Our target was a tetratricopeptide repeat-containing protein from Pseudomonadota, or possibly a single domain of that protein.

Its sequence was: MQPPDKGDVQLLIQVGFLAAGRGDVAAALRIFEALAVLRPEQAFAFVGLGSALMNAGRAGEAVQRLQAVSLPPGAEADMLDSFKALALQLAGRHSESRSLLRQLVLRAGSVARSPGARLAARLLGEASDKPPIPAGAAPWRPAPRAVPFS

The site was mostly helical. On the target, a hydrophobic stretch including F17, F44, V47, M79, F83, L86 and L119 was bordered by polar residues such as K6, Q10, R39, E76, R118 and R122.

We began with this two-helix minibinder: DESEEIREQIKDIMKEFFESPAKDLIEEVLSSSSSSDGVEEVLLVVAVVDEFVRGVFRIIDSVLR

This is the structural model for those sequences.
Amino acid sequence: MQPPDKGDVQLLIQVGFLAAGRGDVAAALRIFEALAVLRPEQAFAFVGLGSALMNAGRAGEAVQRLQAVSLPPGAEADMLDSFKALALQLAGRHSESRSLLRQLVLRAGSVARSPGARLAARLLGEASDKPPIPAGAAPWRPAPRAVPFS
Amino acid sequence: DESEEIREQIKDIMKEFFESPAKDLIEEVLSSSSSSDGVEEVLLVVAVVDEFVRGVFRIIDSVLR
Repeated sequence: MQPPDKGDVQLLIQVGFLAAGRGDVAAALRIFEALAVLRPEQAFAFVGLGSALMNAGRAGEAVQRLQAVSLPPGAEADMLDSFKALALQLAGRHSESRSLLRQLVLRAGSVARSPGARLAARLLGEASDKPPIPAGAAPWRPAPRAVPFS
Repeated sequence: DESEEIREQIKDIMKEFFESPAKDLIEEVLSSSSSSDGVEEVLLVVAVVDEFVRGVFRIIDSVLR
């Protein structure tokens, strides 16, 4: 028995992302459950399945699936938590969603370093209400490309 | 307007998390073969991640509405 090679894993990832984006839960479930067994430490499989469920209008089920996952602290856990907050919001559990997003942003400190923490900040709308510096001066680039939320 | 700027920032975040690390990993693994098939695999990953991001936008639009 040969272990799956890189080509097999790449194909599963590709088809999984496609299925999740289109809300094809049956395909996404099979693919991402397999990927989660192979890569239990990476968020993309769990987020992919949760996204498929949310796109199919099954937000409560997405919450259950994402809540069952435990990842070590870091960028993977941050993205998982942000998608859990999306699922909570769609399931009508708004206070839980905002609380999770707030805790995630506070955990990341004053600078959003992970993509999941930056997503959480944008979903809250709190960190970007005021542009910090006019274009071209700051080390971060959002001022030249971004406008205030308000 | 302001909602459009939020969507653009979220789009960049999503592509950063899913697209770039996936491309880097695939390029790292495939650089040992130098096959033109490897380039096409990276481009296919970019395309399917882009479709995934469109699905996420549908979710986010529902949340931000």

The structures and binding effects that follow, however believable, were computed and not measured. Each variant was made from, and compared with, the best design so far, which I'll call the template.

Introducing E5R/F17L/E41R into the binder lowered its predicted affinity. In the template, binder F17 lay against target M79 and P115, binder E41 hydrogen-bonded to target Q14, and E5 had no regular partner. The variant could not be placed reliably, so the missing ring and the charge reversals were all suspects.

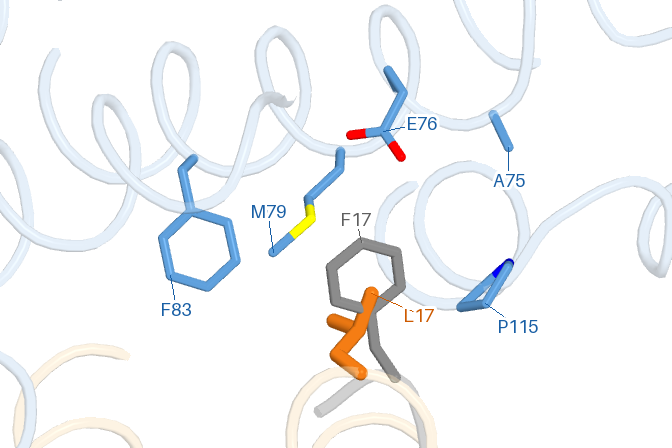
F17L is shown near target M79, F83 and P115, with the old side chain in gray, the new one in orange and target residues in blue. The close-ups each come from a single predicted structure, whose polar contacts are dashed; the discussion ignores those that don't recur across predictions.

Under I6R/Q9E/D24E/L30F, the predicted affinity moved sharply upward. Binder Q9 had hydrogen-bonded to target R122, whereas E9 formed salt bridges with both R118 and R122, as an acid beside arginines might. Binder R6 rested on R122 too, E24 gained a hydrogen bond to target Q42, and F30 settled against target K6. The bridge from binder E16 to R118 was lost. No single substitution could take the credit, and all four entered the template.

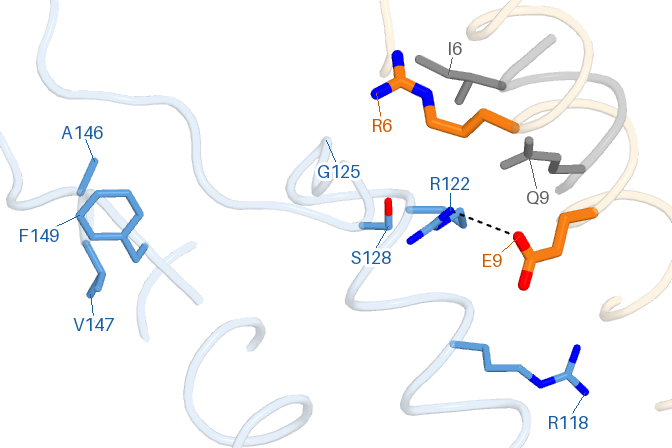
Q9E and I6R are shown with target R118, R122 and G125.

In comparison to that new template, the binder carrying V29M/V45I showed a large loss of predicted affinity. Binder V29 had touched target K6 and V9, and methionine kept only V9. Position 45 stayed on target I13, while binder F17 slipped off target A43 and V47. Perhaps the larger side chains disturbed the fit, though the contacts hardly explained so large a drop.

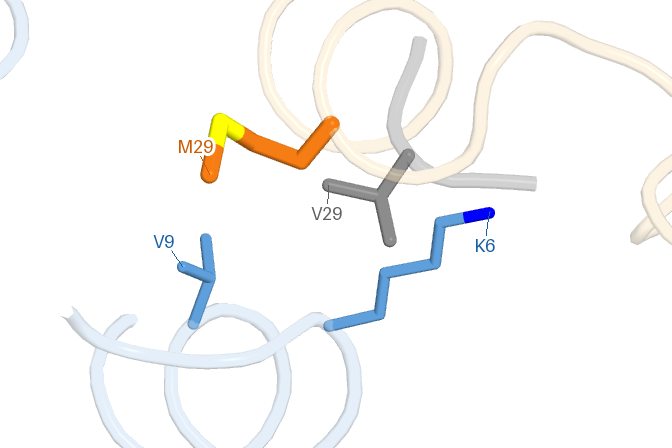
V29M is shown beside target K6 and V9.

What F17K/V45L/V63Y produced was much weaker predicted binding, with no dependable model of the complex. Binder F17 had sat among target A43, F44, V47 and M79, an unwelcoming place for a charge. V45 on target I13, and V63 on target L86, Q89 and L90, both grew larger as well, so crowding may have contributed.

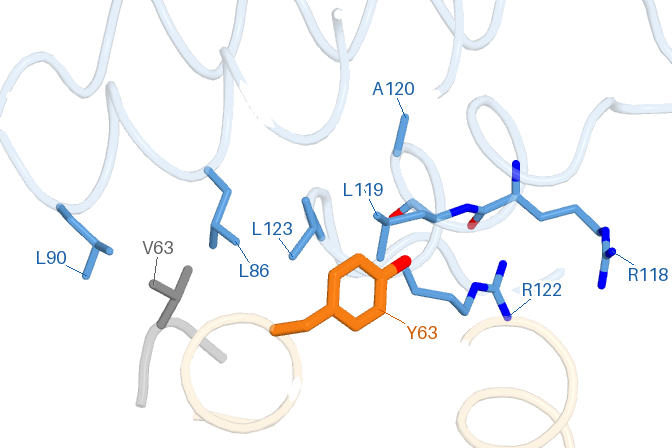
V63Y, overlaid on the template's pose, is shown near target L86, L90 and L123.

I10N/P21F/E41H/I59Y was a large loss for predicted binding, and again the binder's position was uncertain. Asparagine replaced an isoleucine that had packed against target L119 and R122, and a bulky tyrosine replaced another nestled among target M54, N55, L86 and L90. Either could have spoiled the packing, but the binder's contacts from P21 to target F44 and from E41 to target Q10 were also at stake.

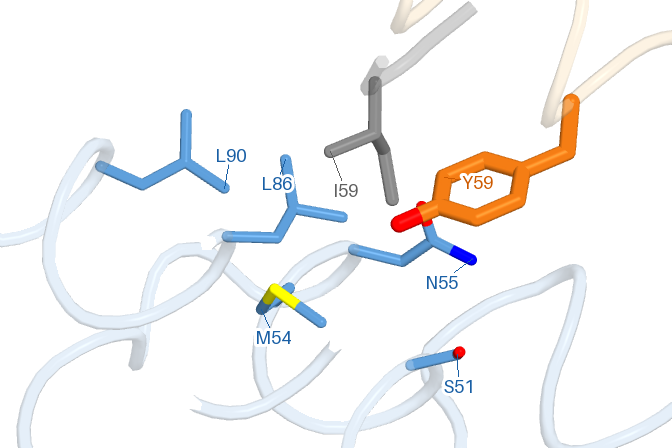
I59Y, overlaid on the template's pose, is shown among target M54, N55, L86 and L90.

What I13R/I59M/S62R did, basically, was reduce predicted binding severely. Binder I13 had rested on target P115 and R118, so an arginine there may have met repulsion. Methionine removed the branched shape at position 59, while S62 had only grazed target L90. No trustworthy structure emerged to separate these effects.

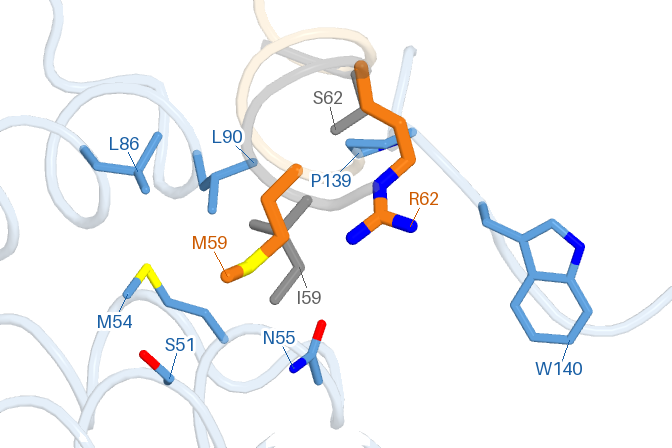
I59M and S62R are shown near target M54, N55, L86 and L90.

Introducing I26V/V29I/I59T/L64Y lowered the modelled affinity. The shorter binder V26 lost target I13 and only brushed Q10, while I29 traded target V9 for Q10. T59 hydrogen-bonded to target N55 but gave up L90, and Y64 left target L123 for Q89, E126 and A127. Binder R6 and R7 gained salt bridges, to target D129 and E126 respectively, but the new polar contacts apparently could not make up for the lost hydrophobic packing.

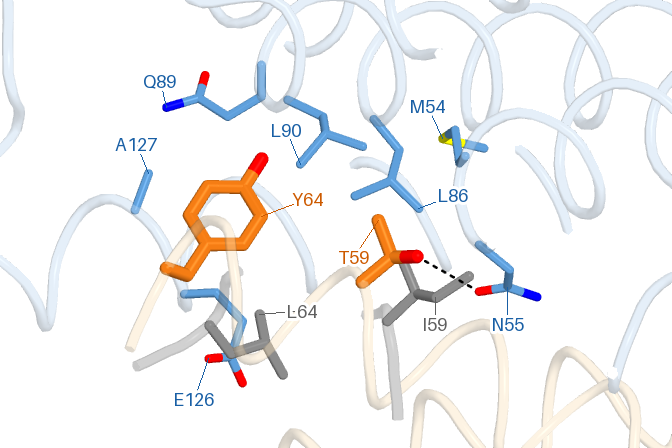
I59T and L64Y are shown with target N55, L86, Q89 and E126.

Under F30L/S35N/V48I, the computed affinity moved steeply downward. Leucine at binder position 30 lost the hold that phenylalanine had on target K6, and position 35 stayed clear of the target. I48 reached target F17 and L18, where valine had touched Q14. The lost ring may have mattered, or the extra bulk at 48 may have fitted poorly despite its new contacts.

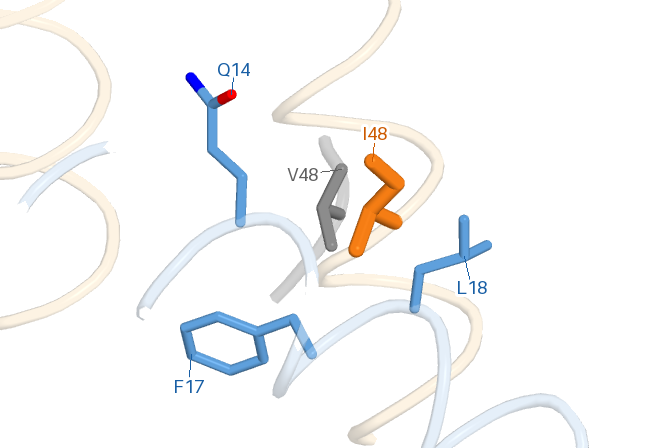
V48I is shown against target Q14, F17 and L18.

In comparison to the template, the binder carrying M14L/E41A showed a gain in predicted affinity. Binder L14 kept target F83 but let go of M79, and A41 made only glancing contact with target Q10, where glutamate had packed. The contacts alone did not explain the gain. Leucine is less flexible than methionine and alanine favors helices, which may have helped. Both were carried forward.

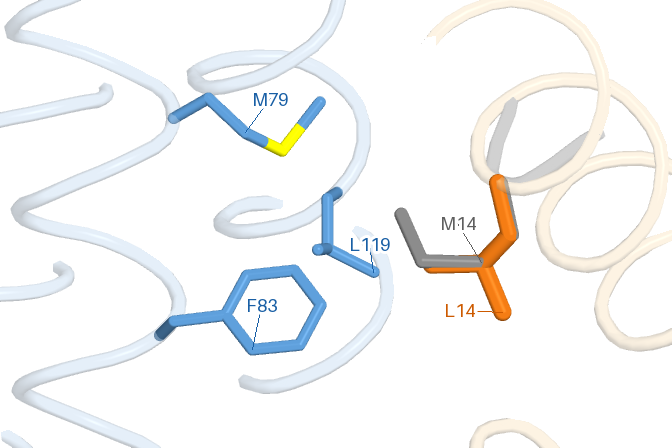
M14L is shown with target M79, F83 and L119.

What I13A/F17Q produced was far weaker predicted binding. Binder A13 kept target P115 but no longer reached R118 or L119. Q17 hydrogen-bonded to target E76 and touched M79 and P115, but lost the ring's contacts with A43, F44 and V47. The bridge from binder E9 to target R118 also disappeared. A hydrogen bond seemed poor compensation for so much nonpolar surface.

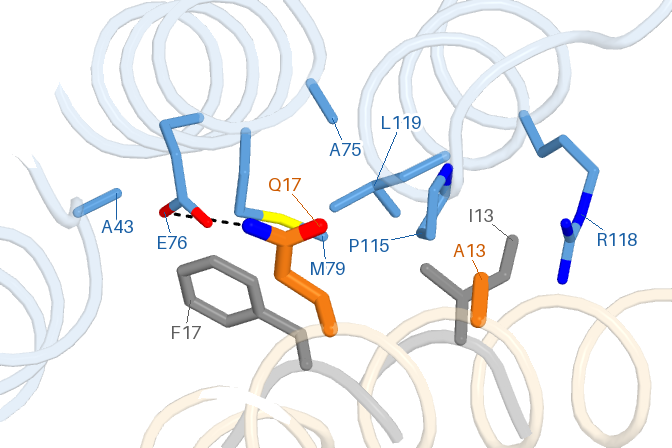
F17Q and I13A are shown with target E76, M79, P115 and L119.

R6Q/I13T/E28D was roughly binding-neutral in the prediction, so the template stayed. Binder Q6 still lay on target R122, and D28 preserved the salt bridge to target R39. T13, like alanine before it, kept only target P115. That suggested position 13 could shrink somewhat, and made the missing ring at 17 the likelier problem in the previous variant.

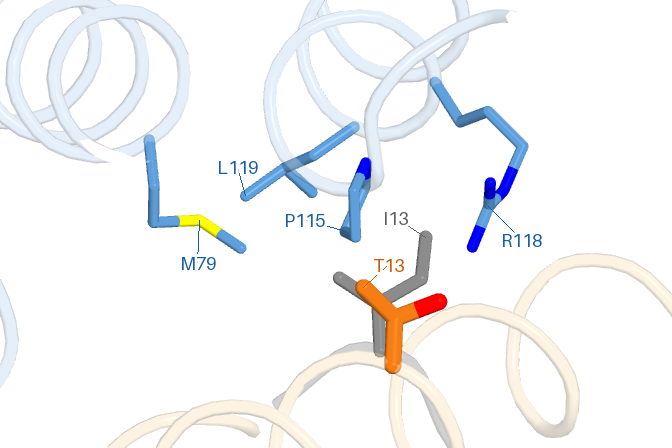
I13T is shown near target P115, R118 and L119.

What L25Q/A41Q did, basically, was leave predicted binding about as it was. Binder Q25 kept target I13 and exchanged R39 for V9 and Q10, while Q41 hydrogen-bonded to target Q10 and Q14. However, salt bridges from binder E9 to target R118 and from binder E28 to target R39 were lost. Gains and losses may have cancelled, and neither substitution was kept.

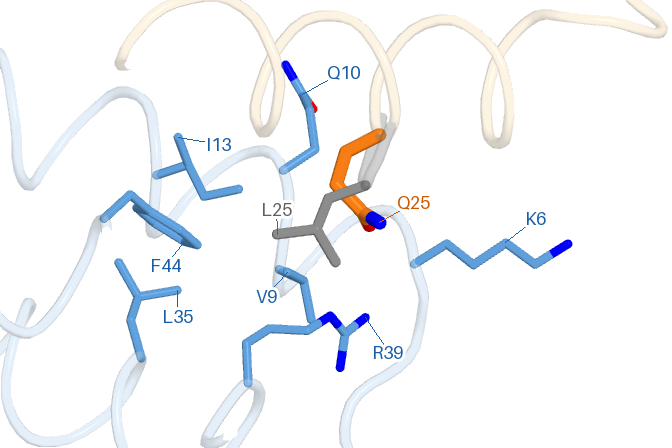
L25Q is shown among target V9, Q10, I13 and R39.

Introducing E8N/P21K/L25I/L44K raised the predicted affinity. Proline at binder position 21 had simply touched target F44. Lysine kept that contact, added Q42 and formed a salt bridge with target E76. I25 held on to target I13 and swapped R39 for F44, while positions 8 and 44 had little or no contact before or after. Binder E16 also took over the R118 bridge from E9. The new charge pair at 21 was a plausible contributor, and the whole set joined the template.

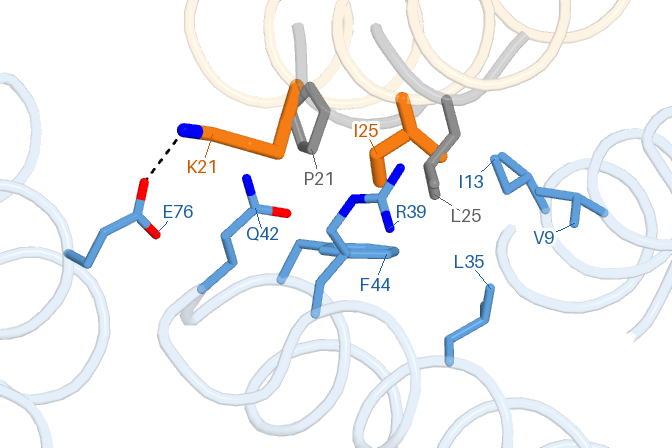
L25I and P21K are shown with target I13, Q42, F44 and E76.

Under F18Y/F30W/F52L/I59T, the predicted affinity fell a long way, and no reliable binding arrangement remained. Binder F18 had been surrounded by target F17, F44, V47 and F83, where a hydroxyl would probably be costly to bury. Binder F52 had covered target F17 and A20, which leucine might do less well. The contacts from F30 to target K6 and from I59 to target M54 and N55 were disturbed at the same time, so the cause stayed open.

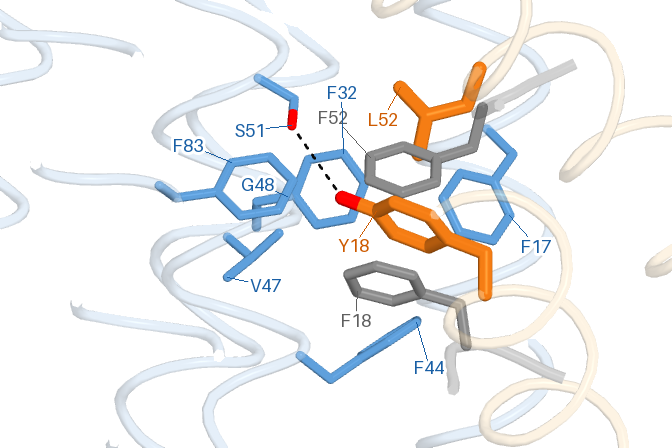
F18Y and F52L are shown near target F17, F44, V47 and F83.

In comparison to the template, the binder carrying F17Y/K21N/V56T/I60Y showed essentially no change in predicted affinity. Binder Y17 kept a ring on target M79 and hydrogen-bonded to target E76 and the backbone of F44, while N21 gave up lysine's bridge to E76. T56 stayed on target F83 and added a hydrogen bond to S51, and Y60 extended from target L86 to L119 and L123. These hydroxyls seemed tolerable with the packing preserved, but the template was retained.

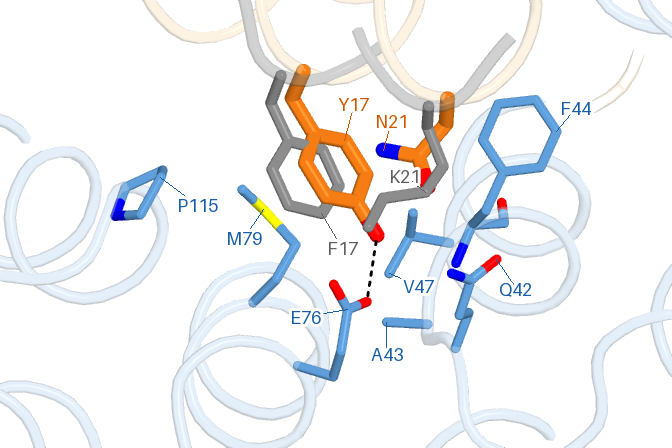
F17Y and K21N are shown with target F44, E76 and M79.

What D12E/S33D/V48A produced was tighter predicted binding. At binder position 33, a hydrogen bond to target K6 became a salt bridge. A48 kept target Q14 and L18 but released F17, and position 12 remained out of contact. Binder F18 gained target M79 and I59 regained target L86, so the smaller residue at 48 may have let the helices settle better, consistent with the earlier loss involving isoleucine there. All three were adopted.

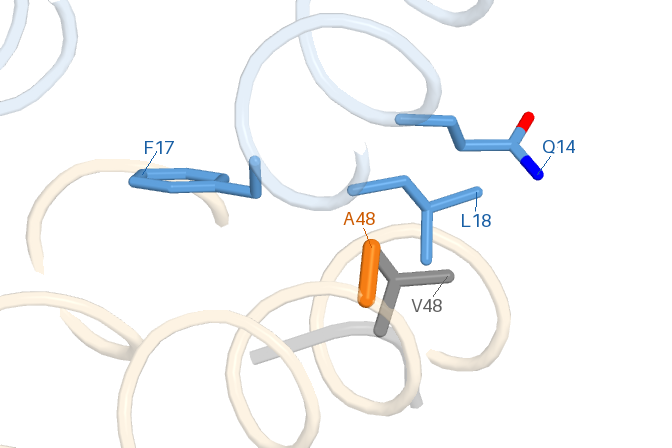
V48A is shown against target Q14, F17 and L18.

E28D/I59Q was a large loss for predicted binding. Binder D28 still bridged to target R39, but Q59 abandoned target M54, N55 and L86 and touched only L90. Binder F18 and F52 also lost target M79 and F83, respectively. Since E28D had appeared in a neutral variant, the polar replacement of I59 was the likelier cause.

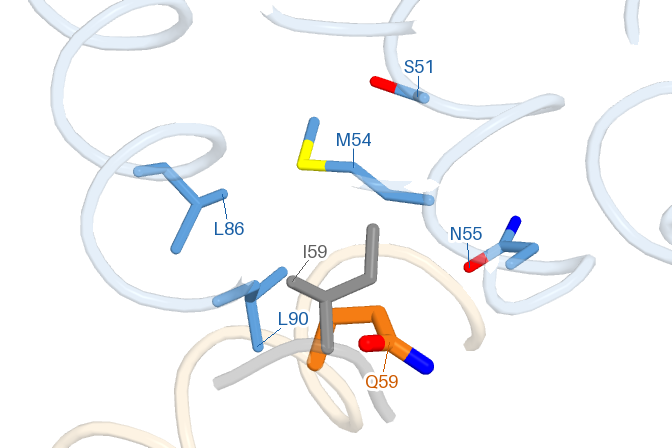
I59Q is shown near target M54, N55, L86 and L90.

The best design overall was therefore the template that had taken up D12E/S33D/V48A. It was predicted to bind far better than the starting design, with a confidently modelled interface.

Its sequence was: DESEERRNEIKEILKEFFESKAKEIIEEVFSSDSSSDGVEAVLKVVAAVDEFVRGVFRIIDSVLR

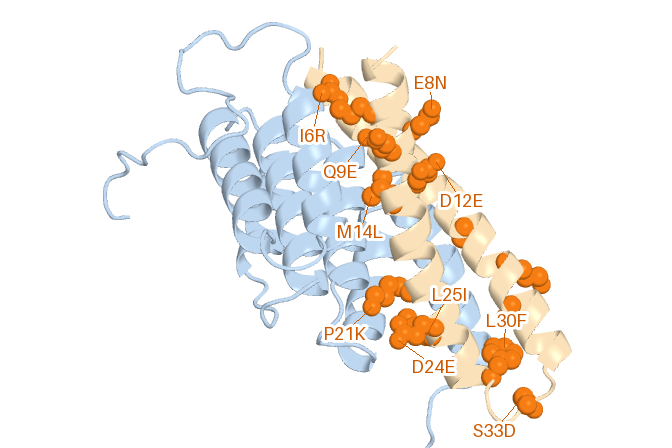
The final complex is shown with the target in pale blue, the binder in pale orange and side chains that differ from the start as orange spheres.

So what did this target want? The predictions favored a hydrophobic center, with binder F18 and F52 against target F17, V47 and F83, supported by I10 on target L119 and L14 on target F83. They favored an aromatic ring at binder position 17, beside target M79, and isoleucine at 59, against target M54, N55 and L86. Every variant that replaced I59 fared worse, although none changed it alone.

Around that center, they favored complementary charges: binder E9 and E16 for target R122 and R118, K21 for target E76, and acids at 28 and 33 for target R39 and K6. Phenylalanine at 30 and a small residue at 48 also accompanied gains.

They argued against enlarging the binder's valines at 29, 45 and 48, placing a positive charge at 13 or 17, and trading central packing for hydrogen bonds. Because substitutions always came in groups, each of these preferences remained an inference.